The target was the UPF0178 protein lpl0088 from Legionella pneumophila: MTIWVDADACPKMIKDILFRAAIRTNTNLILVANSYLTYPNSPFIRSILVEKGYDRADHYITSHMKAKDLVITADIPLAAEVIVKQGLAMSPRGELFTANNIKQRLTLRDINEQLRSAGERTGGPSALSAKEKTSFANALDRWLAKNK

The starting binder was an antibody Fv: VH: QVQLLESGGKLVKPGGSLRLSCAASGFTFSKYEMIWIRQAPGKGLEWISYINYYNGKAIYADSLMGRFTISRDNAKNSLYLQMNSLRTEDTAVYYCARIARFQVPGSGTAYAFDHWGQGTLVTVSS VL: DIVMTQSPLSLPVTPGEPASISCRSSQSLDDLPPPNDLEWYLQKPGQSPQLLIYLASNRFSGVPDRFSGSGSGTDFTLKISRVEAEDAGVYYCMQFHQGRATFGGGTKVEIK

Folding the sequences together gives this model.
């Protein structure tokens, strides 16, 4: 089982948690990016370079992931595709996406896009808190424990 | 310059035990994952075990049947192989090697064993 | 379990002539990230193995350009364009995935 992340879109602090977890548990971690990254020297952490462009990392992930793989993403459309492929999607803030909640999330995203098109302002995400980093680490550890 | 030096190989009777050591220098040992590989006389290379640098979590070849234990002491820059219940088919030269990362343009990351020790001979015979 | 099969087992070569070594995997390496992560090593007589090629076709630092690797999927080749006396030894292909390595059986290159 493999953890996939769009490394260009993932906060550094979350990547650091992923690096340590992958090494600690001998779990495959694939960093998909359009540039070279700095990360620990472990054969369980690999990078895949993709061309620059909109959604290139997401297309690589959905094309190569397998059932039961974990994808770290805040992108709701990608999370929905991951669930269709019988994987698990988790946000950098520790939220698990499920078949049940993904429809609500897509609907909310569509509503926010309509509001922006109508000139309404919507809030953006805040910087990660210490609580959110801990929530992510705990959610990740639960996935690792279940997928031995 | 990277150096790996195995030691502890000797003649041991079947059923005996032996601990091999691998002394590392010229790199930050505590940041590299390590392996043991063996080669029986006149035979090819056989991977034995892998150990991560973080908490010492290990992976073993199934053929060892739980008889060997890989460990490391990052403070002493040393890798170890504890071998128990030795059999004549364990007779081999034992190599330690480090795993290095290579970034390949247009592809991604590869891992290979860029430095090997000189080997230490273990002979299991009555 | 991925099995790596090399041929030939022994390859006598006249100095200055080309040599070609084949490695076949029991499973396609195209599905790995990155695809085709296969390595080649040389073990000279009385020495420990040394890395020649990584990721099928990339020469390790200091390896002469007469060595070249190619292939994909299940079939991989190491070529030596003009064999020299120092090239004698046993050549091994290897794959390394999720902390587990599997070596080919070796190809002994002998200089006639």
């Amino acid at each position: 089982m493999t953890i996939w992340v769009d490394a260009d879109a993932c906060p550094k602090m979350i990547k650091d948690i992923l690096f340590r977890a992958a090494i600690r548990t001998n779990t495959n971690l694939i960093l998909v990016a359009n540039s070279y990254l700095t990360y620990p020297n472990s054969p369980f952490i690999r990078s895949i370079l993709v061309e620059k462009g909109y959604d290139r990392a997401d297309h690589y992930i959905t094309s190569h992931m397998k059932a039961k793989d974990l994808v770290i993403t805040a992108d709701i459309p990608l999370a929905a595709e991951v669930i269709v492929k019988q994987g698990l999607a988790m946000s950098p803030r520790g939220e698990l996406f499920t078949a049940n909640n993904i429809k609500q999330r897509l609907t909310l995203r569509d509503i926010n896009e309509q509001l922006r098109s109508a000139g309404e302002r919507t809030g953006g995400p805040s910087a990660l808190s210490a609580k959110e980093k801990t929530s992510f680490a705990n959610a990740l550890d639960r996935w690792l424990a279940k997928n031995k | 310059q990277v150096q790996l030096l195995e030691s502890g190989g000797k003649l041991v009777k079947p059923g005996g035990s032996l601990r091999l050591s691998c002394a590392a220098s010229g790199f930050t040992f505590s940041k590299y994952e390590m392996i043991w590989i063996r080669q029986a006389p006149g035979k090819g290379l056989e991977w034995i075990s892998y150990i991560n640098y973080y908490n010492g979590k290990a992976i073993y070849a199934d053929s060892l049947m739980g008889r060997f234990t890989i460990s490391r002491d990052n403070a002493k820059n040393s890798l170890y192989l504890q071998m128990n219940s030795l059999r004549t088919e364990d007779t081999a030269v034992y190599y330690c090697a480090r795993i290095a990362r290579f970034q390949v343009p247009g592809s991604g990351t590869a891992y290979a064993f860029d430095h090997w020790g000189q080997g230490t001979l273990v002979t299991v015979s009555s | 379990d991925i099995v790596m099969t090399q041929s030939p087992l022994s390859l006598p070569v006249t100095p200055g002539e080309p040599a070609s070594i084949s490695c076949r995997s029991s499973q396609s390496l195209d599905d790995l990230p990155p695809p085709n992560d296969l390595e080649w090593y040389l073990q000279k007589p009385g020495q420990s193995p040394q890395l020649l090629i990584y990721l099928a076709s990339n020469r390790f630092s200091g390896v002469p350009d007469r060595f070249s690797g190619s292939g994909s999927g299940t079939d991989f080749t190491l070529k030596i364009s003009r064999v020299e006396a120092e090239d004698a030894g046993v050549y091994y292909c290897m794959q390394f995935h999720q902390g587990r390595a599997t070596f080919g059986g070796g190809t002994k290159v002998e200089i006639k």

Binder residues are marked HC (heavy chain) or LC (light chain) and numbered sequentially along each chain, not by an antibody scheme. Every verdict on binding came from scoring a predicted structure, so neither structures nor outcomes were measured.

The site centred on the target's Tyr39 to Phe44 loop and the following strand, Ile45 to Leu49. HC CDR3 ran along both, and LC CDR1 and CDR3 met the strand around target Arg46. Alongside, HC CDR2 covered the end of a target helix, Ile23 to Thr25, and the adjoining Asn26. Each design was compared with the reference, the best design up to that point.

## Design 1: HC 109

Valine in place of HC Thr109 was predicted to impair binding. Threonine had hydrogen-bonded to target Tyr39 and Ser47, while its backbone paired with the target strand. Valine has a similar shape but no hydroxyl, which may explain the loss, although this complex could not be modelled reliably.

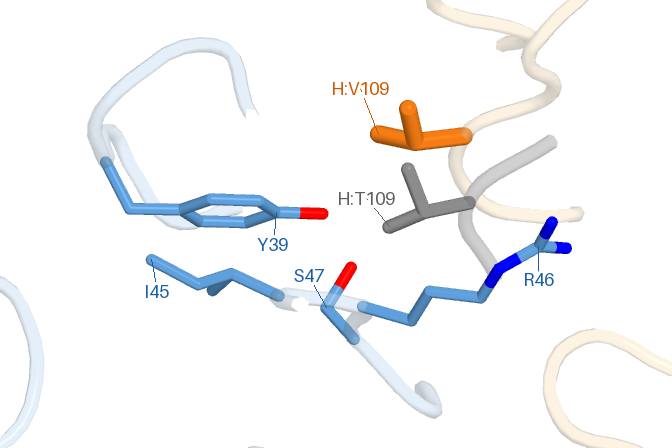
Valine (orange) in place of HC Thr109 (gray), with target Tyr39, Ile45, Arg46 and Ser47 in blue. Dashes in these pictures mark polar contacts in a single prediction; the text follows the consensus of the predictions, so the two can differ.

## Design 2: HC 52

With phenylalanine in place of HC Asn52, the design was predicted to bind far worse. The small amide had formed hydrogen bonds to target Asn26 and the backbone of Ile23. No dependable structure emerged, but a bulky ring unable to make those bonds probably suited the helix end poorly.

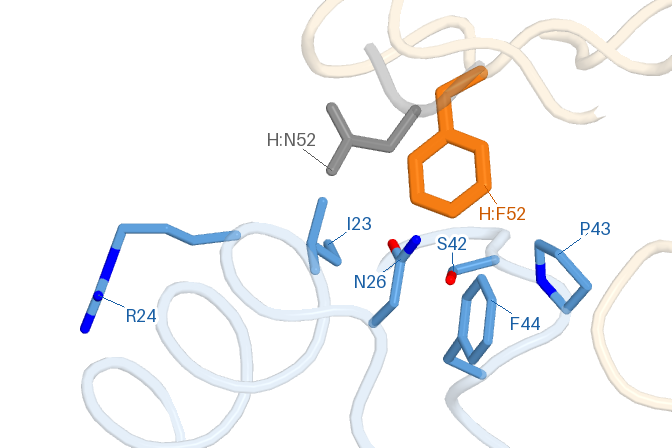
Phenylalanine in place of HC Asn52, with target Ile23, Arg24, Asn26 and Ser42 to Phe44.

## Design 3: HC 55

Tyrosine in place of HC Asn55 left predicted binding about the same. Asparagine had touched target Arg24 and hydrogen-bonded to its backbone, whereas the ring lay against Ile23 and Arg24 without that bond. The added surface may have offset this and other losses, including the contact of HC Lys57 with target Thr25. The mutation was not kept.

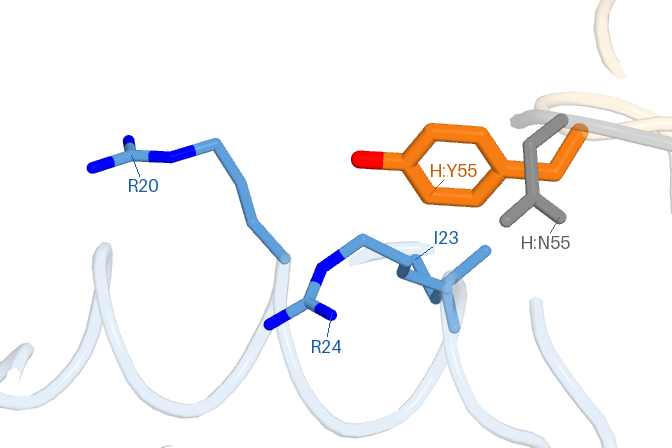
Tyrosine in place of HC Asn55, near target Arg20, Ile23 and Arg24.

## Design 4: HC 111

Leucine in place of HC Tyr111 was expected to reduce affinity sharply. The tyrosine had nestled among target Ser42, Pro43, Ile45 and Arg46, hydrogen-bonding to the backbone of Ser42 and Ile45. Leucine's placement was uncertain, but it presumably lacked both the reach and the polar tip that this spot called for.

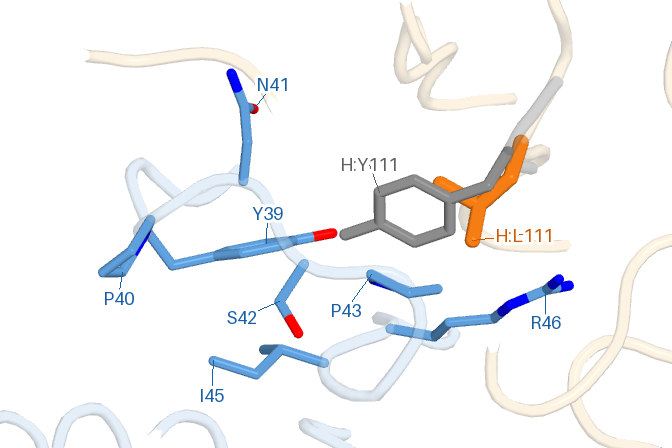
Leucine in place of HC Tyr111, with target Tyr39 to Pro43, Ile45 and Arg46.

## Design 5: HC 54

Phenylalanine in place of HC Tyr54 was roughly level with the reference by the score. Both rings rested on target Ile23 and Arg24, suggesting that the hydroxyl contributed little. The starting design remained the reference.

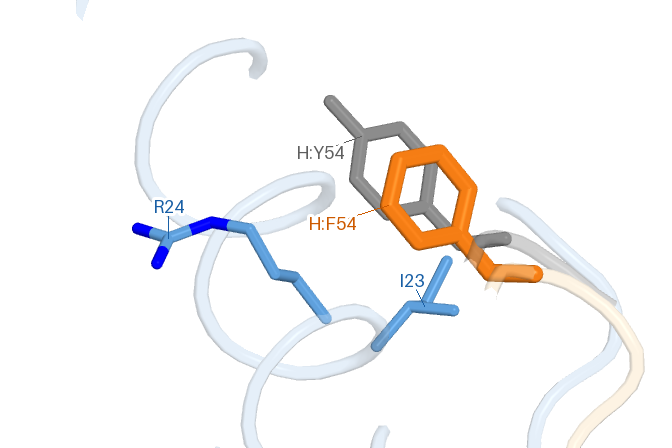
Phenylalanine in place of HC Tyr54, beside target Ile23 and Arg24.

## Design 6: HC 102 and 109, LC 33 and 35

This design combined valine in place of HC Phe102, valine in place of HC Thr109, isoleucine in place of LC Pro33 and phenylalanine in place of LC Pro35. Together they were predicted to improve binding, and all four entered the reference.

LC Phe35 lay against target Arg46 and Ile48, where proline had made no lasting contact. LC Ile33 only grazed target Asn28 and Arg46, giving up proline's contacts with Ile30 and Ile48. HC Val109 lost the threonine's hydrogen bonds, and HC 102 had no stable target contact in either form. Elsewhere, the HC Gly106 backbone gained a hydrogen bond to target Tyr36 and LC Gln98 reached target Phe44, while backbone bonds from HC Ser107 and LC Phe96 disappeared.

The new aromatic contact was a plausible contributor, but no single mutation could be credited. Since HC Val109 had been unfavorable alone, its companions apparently outweighed or altered its effect.

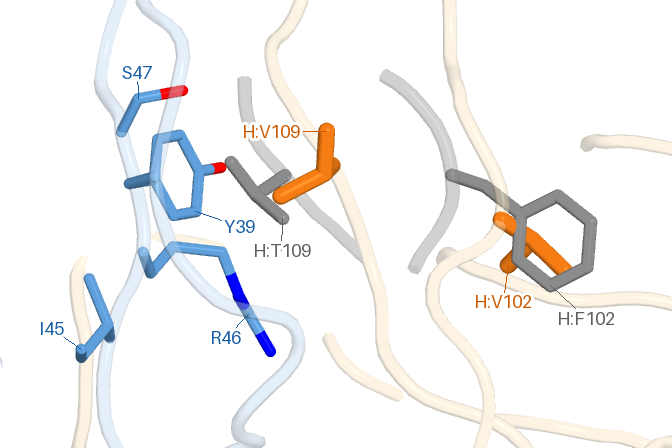
Valines in place of HC Thr109 and HC Phe102, with target Tyr39, Ile45, Arg46 and Ser47.

## Design 7: HC 52 and 53, LC 31 and 35

Proline in place of HC Asn52, isoleucine in place of HC Tyr53, methionine in place of LC Asp31 and proline in place of LC Phe35 gave a design that was inferior by the score. In the reference, both HC residues had engaged target Ile23, the LC Asp31 backbone had bonded to target Lys66, and LC Phe35 had covered target Arg46 and Ile48. Removing the HC 52 amide or the LC 35 ring could have hurt, but the structure was too uncertain to read and the effects could not be separated.

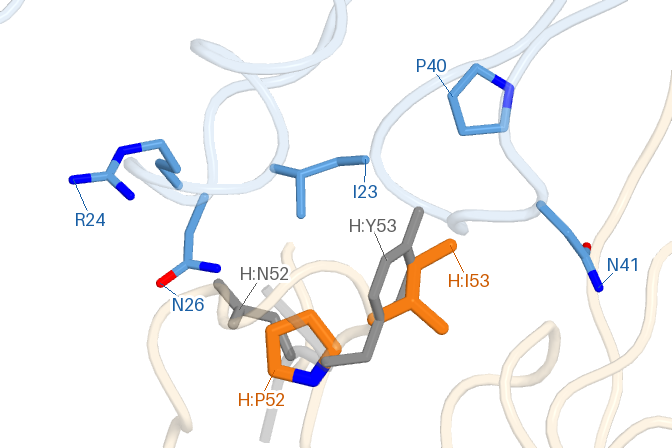
Proline in place of HC Asn52 and isoleucine in place of HC Tyr53, with target Ile23, Arg24, Asn26, Pro40 and Asn41.

## Design 8: HC 54

Isoleucine in place of HC Tyr54 was expected to enhance affinity greatly, and it was carried forward. It touched the same target residues, Ile23 and Arg24. Meanwhile HC Glu33 gained a hydrogen bond to target Asn41, HC Asn52 lost its bond to target Asn26, and LC Pro34 left target Tyr60. Because phenylalanine had made no difference here, the likely advantage was a compact, branched side chain that fitted the helix better than either ring.

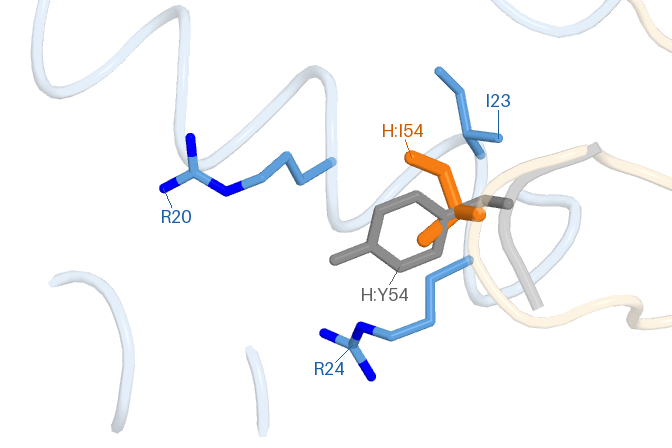
Isoleucine in place of HC Tyr54, near target Arg20, Ile23 and Arg24.

## Design 9: HC 106

The design with serine in place of HC Gly106 was predicted to bind worse. Glycine's backbone had hydrogen-bonded to target Tyr36, whereas serine held no consistent contact. Glycine allows backbone angles that other residues resist, and the loop may have needed that freedom to reach the target.

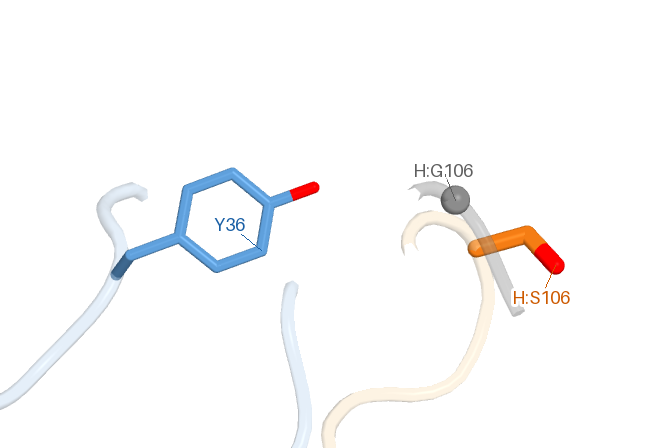
Serine in place of HC Gly106, with target Tyr36.

## Design 10: LC 37

Asparagine in place of LC Asp37 made little difference to expected affinity and was not adopted. The neutral amide lost the salt bridge to target Arg46, and HC Tyr111 also lost contact with that arginine. The charge pair apparently gave little net benefit, perhaps because pairing charges also means stripping water from them.

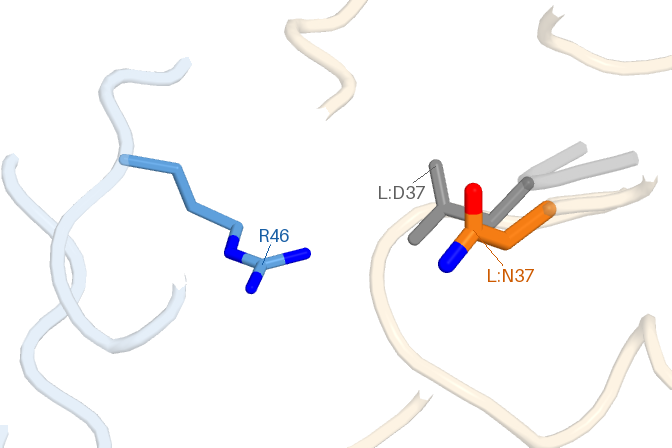
Asparagine in place of LC Asp37, with target Arg46.

## Design 11: HC 99

Asparagine in place of HC Ile99 was predicted to impair binding severely. Isoleucine had sat against target Pro43, with its backbone hydrogen-bonded to Asn41. The mutant gave no trustworthy structure, but a polar amide was probably a poor partner for the nonpolar proline ring.

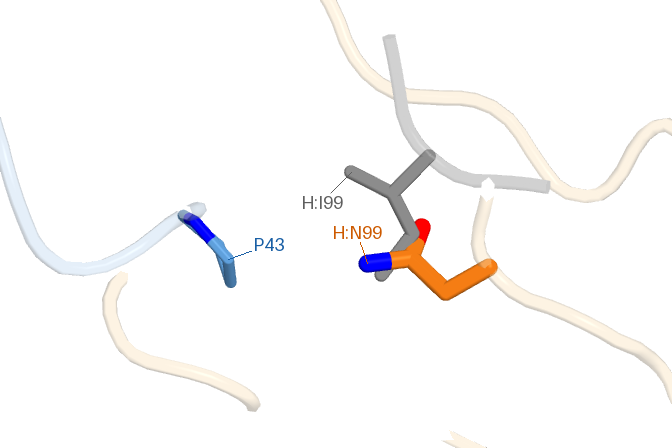
Asparagine in place of HC Ile99, with target Pro43.

## Design 12: HC 53

Phenylalanine in place of HC Tyr53 was inferior by the score. The ring still met target Ile23, but HC Glu33 lost its hydrogen bond to target Asn41, while the LC Asp31 backbone gained one to target Lys66. The hydroxyl may have supported the polar arrangement around Asn41 indirectly.

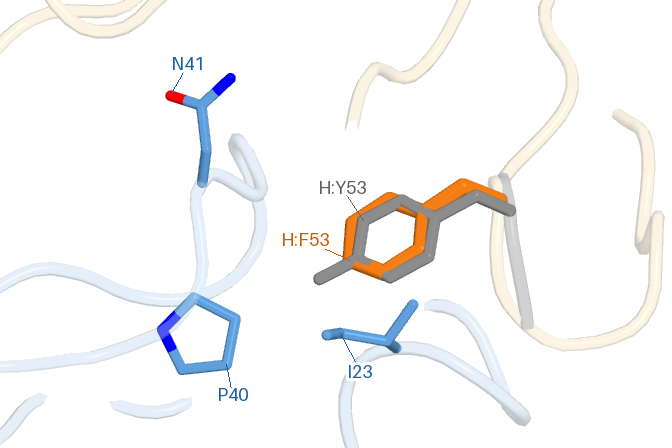
Phenylalanine in place of HC Tyr53, near target Ile23, Pro40 and Asn41.

## Design 13: HC 57

Asparagine in place of HC Lys57 was expected to reduce affinity by a wide margin. Lysine had stretched across target Thr25 and Asn26, and the shorter asparagine exchanged those contacts for a hydrogen bond to the backbone of Arg24. Lysine's length, or possibly its charge, seemed to matter more than the new bond.

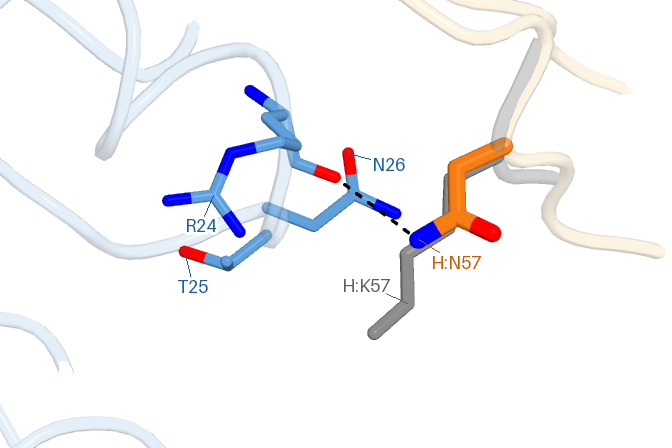
Asparagine in place of HC Lys57, with target Arg24, Thr25 and Asn26.

## Design 14: HC 100

With leucine in place of HC Ala100, the Fv was predicted to bind much worse. Alanine had only brushed target Asn41, and the leucine variant could not be positioned with confidence. The larger side chain may have crowded the target loop or distorted HC CDR3.

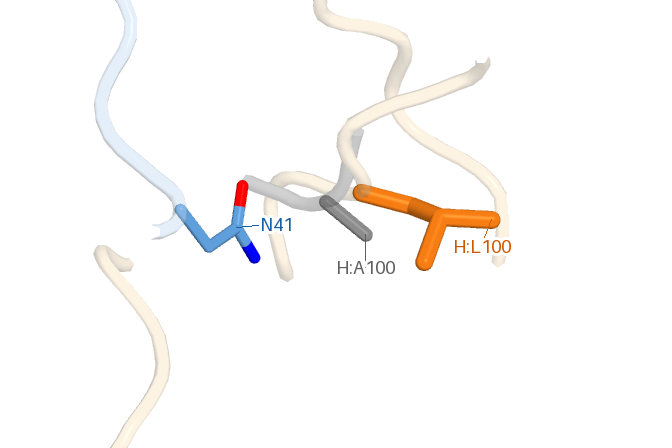
Leucine in place of HC Ala100, with target Asn41.

## Design 15: HC 58

Threonine in place of HC Ala58 was far inferior by the score. Alanine had made glancing contact with target Asn26, and threonine made none that persisted. HC Ile54 came away from target Arg24, while LC Pro34 picked up target Trp4. A shift of HC CDR2 was possible, but the contacts did not explain so large a drop.

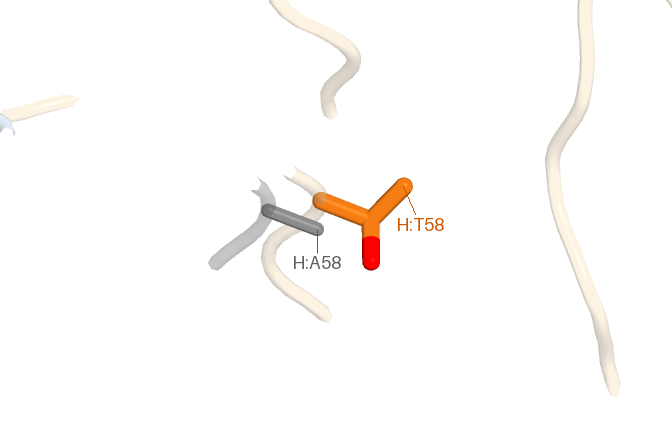
Threonine in place of HC Ala58, with no target residue near enough to be drawn.

## Design 16: HC 101

Glutamine in place of HC Arg101 was predicted to improve binding and was kept. It preserved the hydrogen bonds to the backbone of target Tyr39 and Pro40, and its own backbone still bonded to Asn41. Its side chain now leaned on Asn41 instead of Tyr39, and the LC Asp31 backbone regained its bond to target Lys66. A shorter, neutral donor may have satisfied the same backbone groups without the cost of burying a charge.

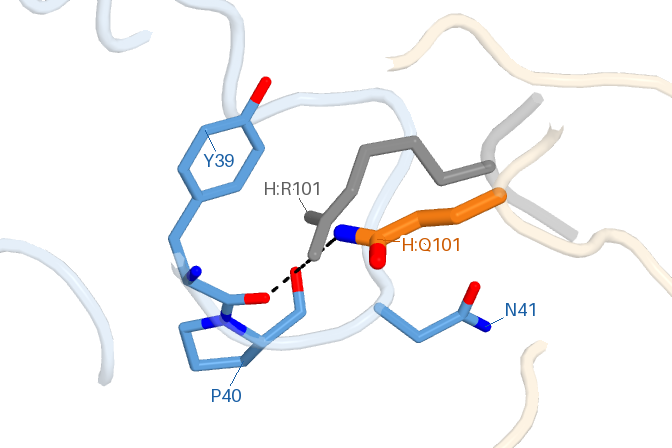
Glutamine in place of HC Arg101, with target Tyr39, Pro40 and Asn41.

## The resulting design

Design 16 was the best overall: VH: QVQLLESGGKLVKPGGSLRLSCAASGFTFSKYEMIWIRQAPGKGLEWISYINYINGKAIYADSLMGRFTISRDNAKNSLYLQMNSLRTEDTAVYYCARIAQVQVPGSGVAYAFDHWGQGTLVTVSS VL: DIVMTQSPLSLPVTPGEPASISCRSSQSLDDLIPFNDLEWYLQKPGQSPQLLIYLASNRFSGVPDRFSGSGSGTDFTLKISRVEAEDAGVYYCMQFHQGRATFGGGTKVEIK

It carried HC Val102, HC Val109, LC Ile33 and LC Phe35 from design 6, HC Ile54 from design 8, and HC Gln101. It was predicted to bind far better than the starting Fv, and its interface was modelled with confidence.

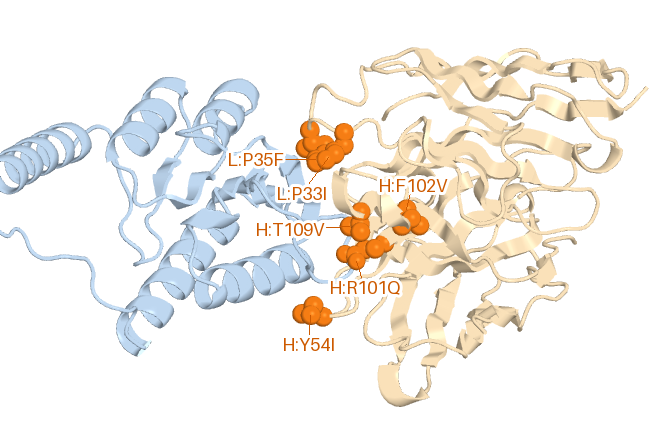
The whole final complex, with the target pale blue, the binder pale orange and the side chains that differ from the start as orange spheres.

## What the target wanted

At the target's Tyr39 to Phe44 loop, the predictions favored nonpolar cover for Pro43 together with hydrogen bonds to the backbone. HC Tyr111 supplied both, HC Ile99 added cover, and HC 101 did better with glutamine than with arginine. Small residues were preferred at HC Ala100 and HC Gly106.

At the target helix, they favored branched isoleucine over an aromatic ring at HC 54, alongside a small amide at HC 52, tyrosine with its hydroxyl at HC 53, a long lysine at HC 57 and alanine at HC 58. Along the strand, LC Phe35 covered target Arg46 and Ile48, though it was favored only as part of a group of mutations. The LC Asp37 salt bridge appeared dispensable.

The changes to avoid, by these predictions, were added bulk at HC 52, 58, 100 or 106, a polar residue at HC 99, shorter side chains at HC 57 or 111, and removal of the hydroxyl from HC Tyr53 or, as a lone mutation, from HC Thr109.